Nanobody design against Drosophila yakuba thioredoxin-2

The surface around the redox-active cysteines of a thioredoxin is shallow, so a binder must pay for displacing water without a deep pocket to fill. Here the target was thioredoxin-2 from Drosophila yakuba, and the binder was a nanobody. All structures and changes in binding were predicted, and none was measured.

Target sequence: MVYQIKDKADLNGQLTKASGKLVVLDFFATWCGPCKMISPKLAELSTQYADTVVVLKVDVDECEDIAMEYNISSMPTFVFLKNGVKVEEFAGANAQRLEDVIKANI

Starting nanobody: QVQLVESGGGLVQPGGSLRLSCAASGFTFSGNSMTWVRQAPGKGPEWIAVIYYDGTIIRTDSTKGRFTISRDNAKNTLYLQMTSLKPEDTALYYCAKLEETRGLVRIEYRGPGTQVTVSS

Numbering runs sequentially along each chain and follows no antibody scheme. The starting nanobody, which could not be placed reliably on the target, was the initial working design.

The first candidate, Ile58Tyr/Val105Ile, ranked as poorly as the start. An aromatic ring in CDR2 and a slightly larger aliphatic side chain in CDR3 produced no dependable pose.

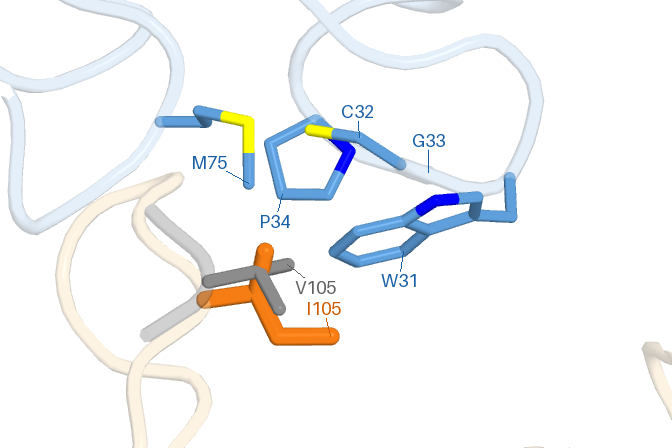
Val105Ile is shown with target Trp31, Cys32, Pro34 and Met75, with the old side chain gray, the new one orange and target residues blue. Dashes in these pictures mark polar contacts in a single prediction; the description keeps to bonds found in a majority of the models.

Val50Ile/Ile58Gln left the ranking unchanged. With one CDR2 side chain enlarged and another made polar, the nanobody's position remained uncertain.

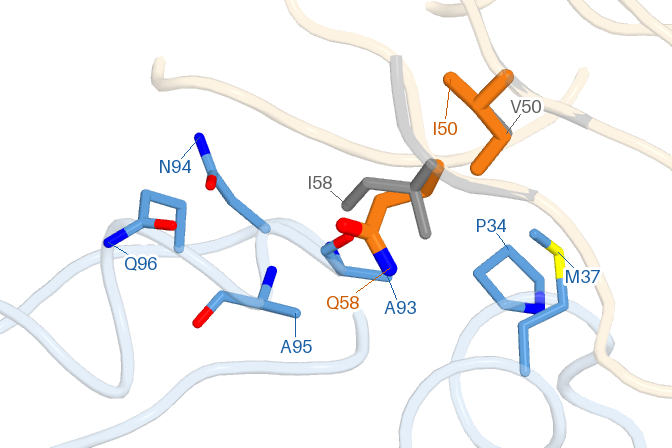
Val50Ile/Ile58Gln is shown with target Pro34, Met37 and Ala93 to Gln96, with the old binder laid onto the new pose.

Arg102Leu/Arg106Gln was no more likely to bind, by the model. Removing two positive charges from CDR3 did not settle the pose, and the start remained the working design.

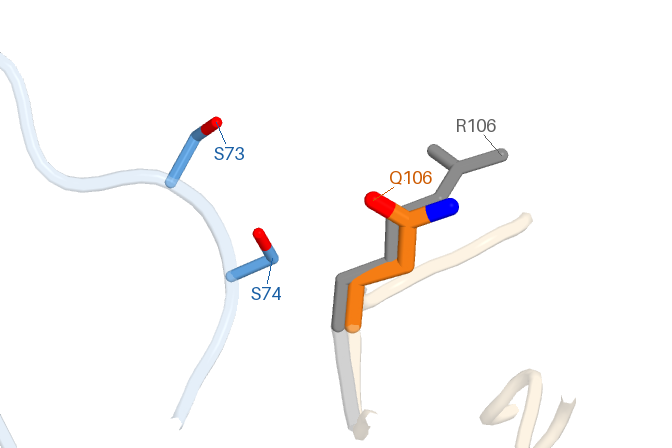
Arg106Gln is shown with target Ser73 and Ser74.

Gly103Glu/Val105Ile gave a slight predicted gain and became the working design. A defined pose emerged, in which binder Glu103 made a backbone-to-backbone hydrogen bond with target Ala93. Binder Ile105 made another with target Met75 and rested against Trp31 and Cys32. Glutamate is less flexible in its backbone than glycine and may have steadied the loop, while isoleucine suited the nonpolar patch. Ile105 had not sufficed in the first candidate, but neither substitution was tested alone.

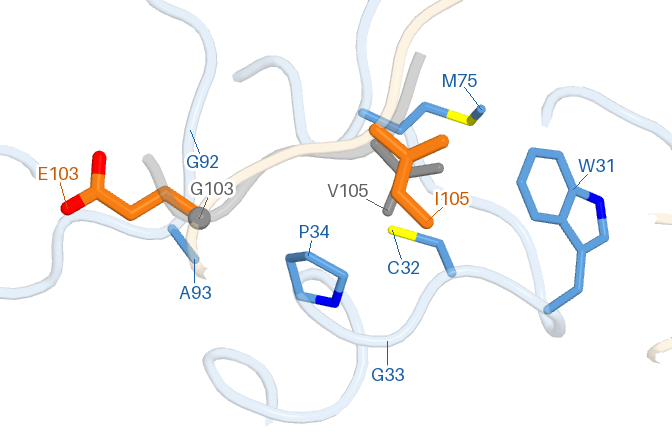
Gly103Glu/Val105Ile is shown with target Trp31, Cys32, Pro34, Met75 and Ala93.

Ile58Val/Glu103Phe ranked lower and was dropped. Binder Ile58 had lain against target Trp31, and Glu103 had bonded to target Ala93, but now no reliable pose remained. Phenylalanine can make the same backbone bond, so any harm at 103 presumably came through its side chain. The shorter valine may also have covered Trp31 less well.

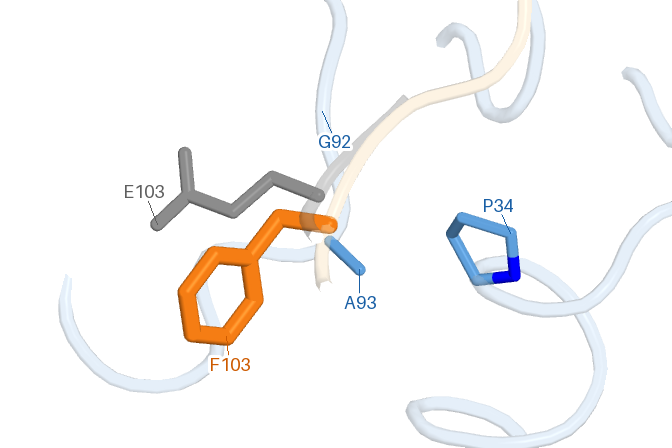
Glu103Phe is shown with target Pro34, Gly92 and Ala93.

Predicted affinity increased with Ile58Tyr/Leu104Phe, and both substitutions were kept. Like the residues they replaced, Tyr58 met target Trp31 and Phe104 met target Gly92, although binder Ile105 lost its contact with target Pro34. Flat rings may cover a tryptophan and the exposed backbone of a glycine better than branched chains do, but the gain could not be assigned to either alone.

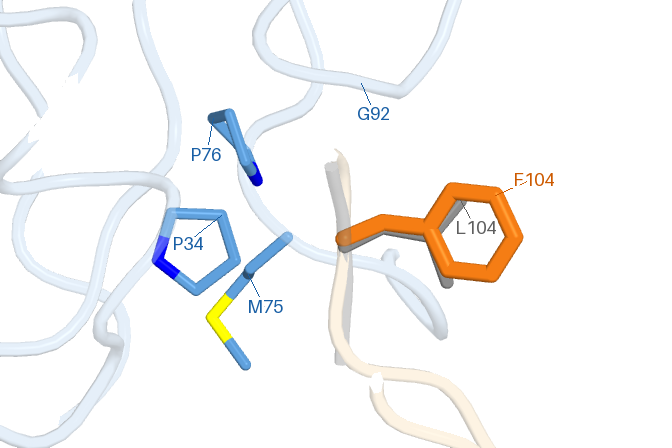
Leu104Phe is shown with target Pro34, Met75, Pro76 and Gly92.

Arg102Val/Ile105Tyr brought a large predicted loss. Binder Arg102 had only grazed target Pro34, Met37 and Ala93, whereas Ile105 had fitted against Trp31 and Cys32 while bonding to Met75. The pose became uncertain, plausibly because tyrosine was too bulky there, though the change at 102 may have contributed.

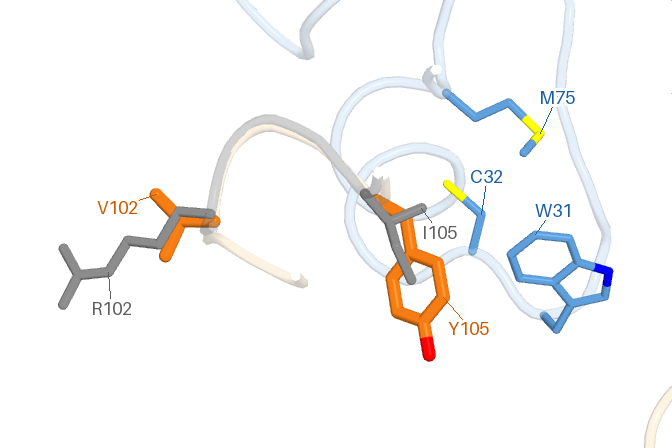
Arg102Val/Ile105Tyr is shown with target Trp31, Cys32 and Met75.

Tyr58Met/Glu103Val was less likely to bind, by the model, and had no trustworthy pose. It removed the ring lying against target Trp31 and put a branched, nonpolar residue at the backbone link to target Ala93. Either could have been responsible.

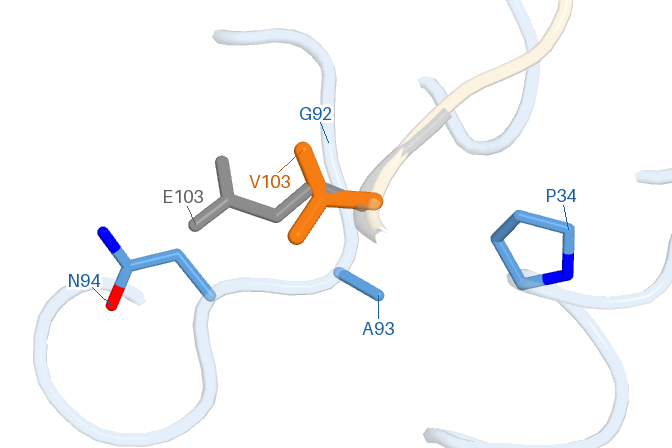
Glu103Val is shown with target Pro34, Gly92, Ala93 and Asn94.

Tyr58Val/Arg106Leu ranked far lower. Binder Tyr58 had contacted target Trp31, and Arg106 had lain along target Ser74. With both shortened, the model could no longer place the nanobody, perhaps because two separate supports had been weakened together.

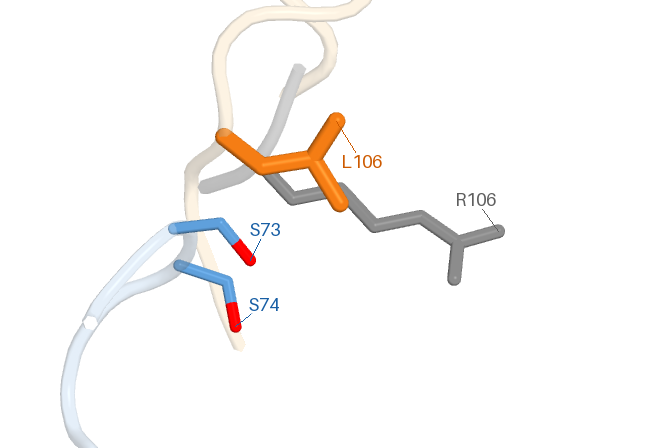
Arg106Leu is shown with target Ser73 and Ser74.

With Tyr58Ile/Ile105Val, predicted affinity decreased. Restoring these starting residues trimmed two side chains that had met target Trp31, and the pose was no longer dependable. Ile58 had been compatible with a defined pose earlier, which cast suspicion on Val105 without isolating it.

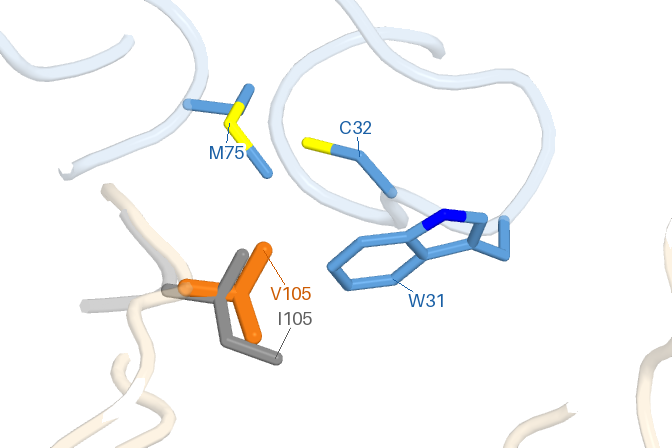
Ile105Val is shown with target Trp31, Cys32 and Met75.

Tyr52Met/Glu108Asp ranked higher and became the working design. Binder Tyr52 had hydrogen-bonded to the backbone of target Trp31, a residue that Met52 only brushed. Position 108 had no steady contact before or after. New contacts appeared in the nanobody framework: Trp47 hydrogen-bonded to the backbone of target Ile72, Thr60 met target Glu64, and binder Asp61 formed a backbone-to-backbone bond with target Asp61. Giving up one hydrogen bond may have let the framework settle closer, although the two substitutions were never separated.

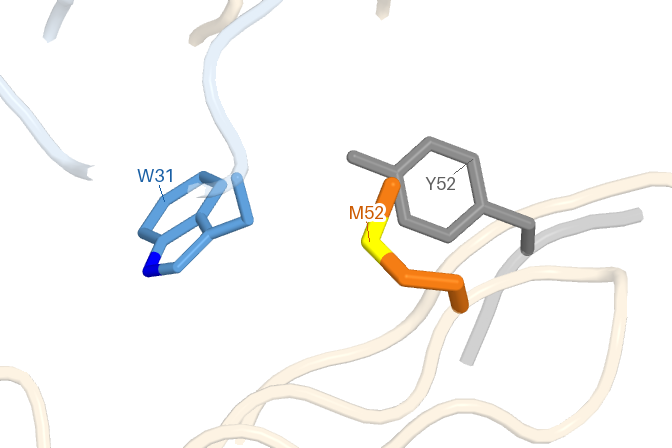
Tyr52Met is shown with target Trp31.

Phe104Tyr/Arg106Leu produced a predicted loss and was set aside. Binder Phe104 by then only skimmed target Gly92 and nearby residues, and Tyr104 sat more firmly on that glycine. Leu106 retained the contact with target Ser74, and binder Ile105 gained packing against target Met75. However, binder Ile107 lost its backbone hydrogen bond with target Ser73, suggesting that added packing could not compensate for disturbed backbone pairing.

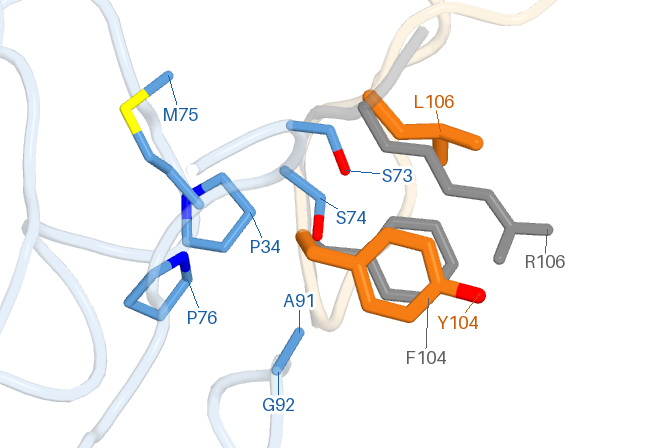
Phe104Tyr/Arg106Leu is shown with target Pro34, Ser73 to Pro76 and Gly92.

Phe104Tyr/Ile105Trp was far less likely to bind, by the model, and could not be placed reliably. Tyr104 had allowed a defined pose in the preceding candidate, so tryptophan was the likelier cause. Its large ring probably could not replace isoleucine against target Trp31 and Cys32 while preserving the backbone bond to Met75.

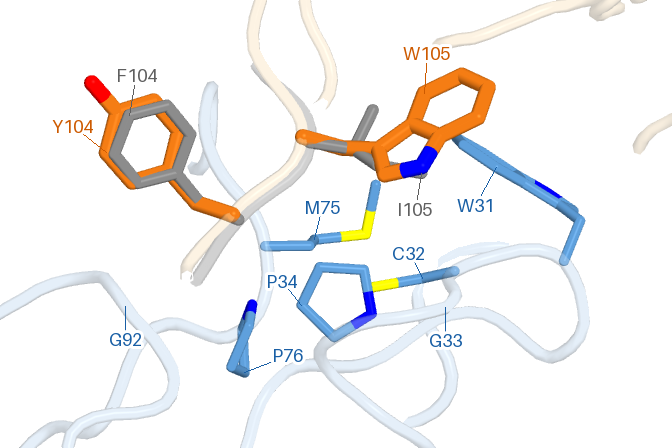
Phe104Tyr/Ile105Trp is shown with target Trp31, Cys32, Pro34, Met75 and Gly92.

Asn32Tyr/Tyr53Lys yielded a predicted gain and was kept. Neither binder position, in CDR1 and CDR2 respectively, touched the target steadily before or after, so the contacts did not explain the result.

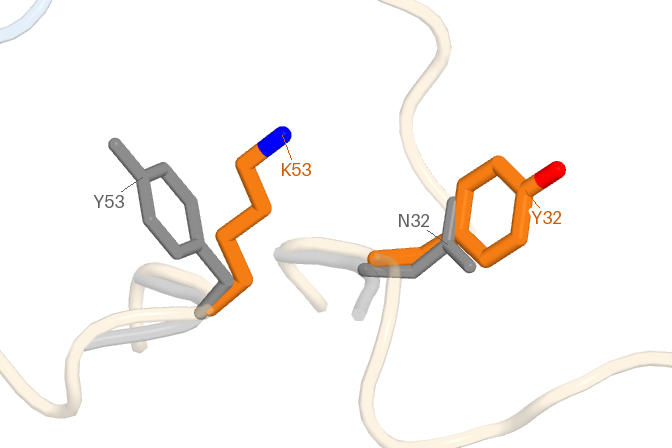
Asn32Tyr/Tyr53Lys is shown, with no target residue near enough to draw.

That candidate was the best overall and ranked far higher than the start, with moderate confidence in its predicted interface. It carried Asn32Tyr/Tyr52Met/Tyr53Lys/Ile58Tyr/Gly103Glu/Leu104Phe/Val105Ile/Glu108Asp.

Final nanobody: QVQLVESGGGLVQPGGSLRLSCAASGFTFSGYSMTWVRQAPGKGPEWIAVIMKDGTIYRTDSTKGRFTISRDNAKNTLYLQMTSLKPEDTALYYCAKLEETREFIRIDYRGPGTQVTVSS

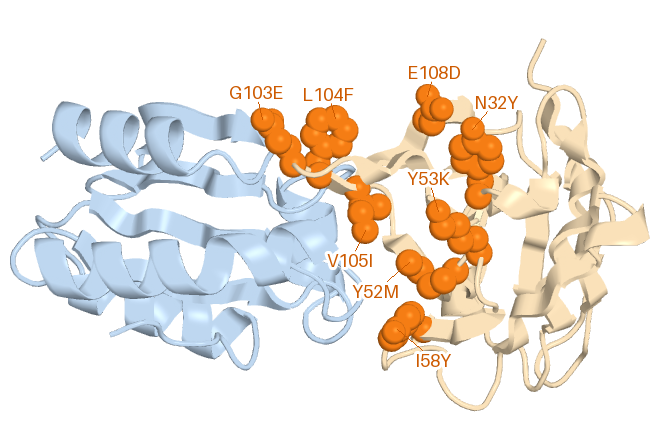
The final complex is shown with the target pale blue, the binder pale orange and side chains that differ from the start as orange spheres.

The predictions favored a binder that paired its CDR3 backbone with the target's, joining binder positions 103, 105 and 107 to target Ala93, Met75 and Ser73, respectively. They also favored nonpolar cover for target Trp31, supplied by binder Trp47, Val50, Tyr58 and Ile105. The framework extended the interface, with binder Thr60, Asp61 and Ser62 around target Glu64. Binder Glu46 lay close to that same glutamate, a possible repulsion that went untested.

The preferred side chains were a medium-sized aliphatic isoleucine at 105, aromatic tyrosine at 58 and phenylalanine at 104, glutamate at 103, arginine at 106 and flexible methionine at 52. Because substitutions came in pairs, each preference remained an inference. On the same terms, the predictions favored avoiding large aromatics at 105, hydrophobic replacements at 103, smaller nonaromatic residues at 58, tyrosine at 104, leucine at 106, and extra packing gained at the expense of a CDR3 backbone hydrogen bond.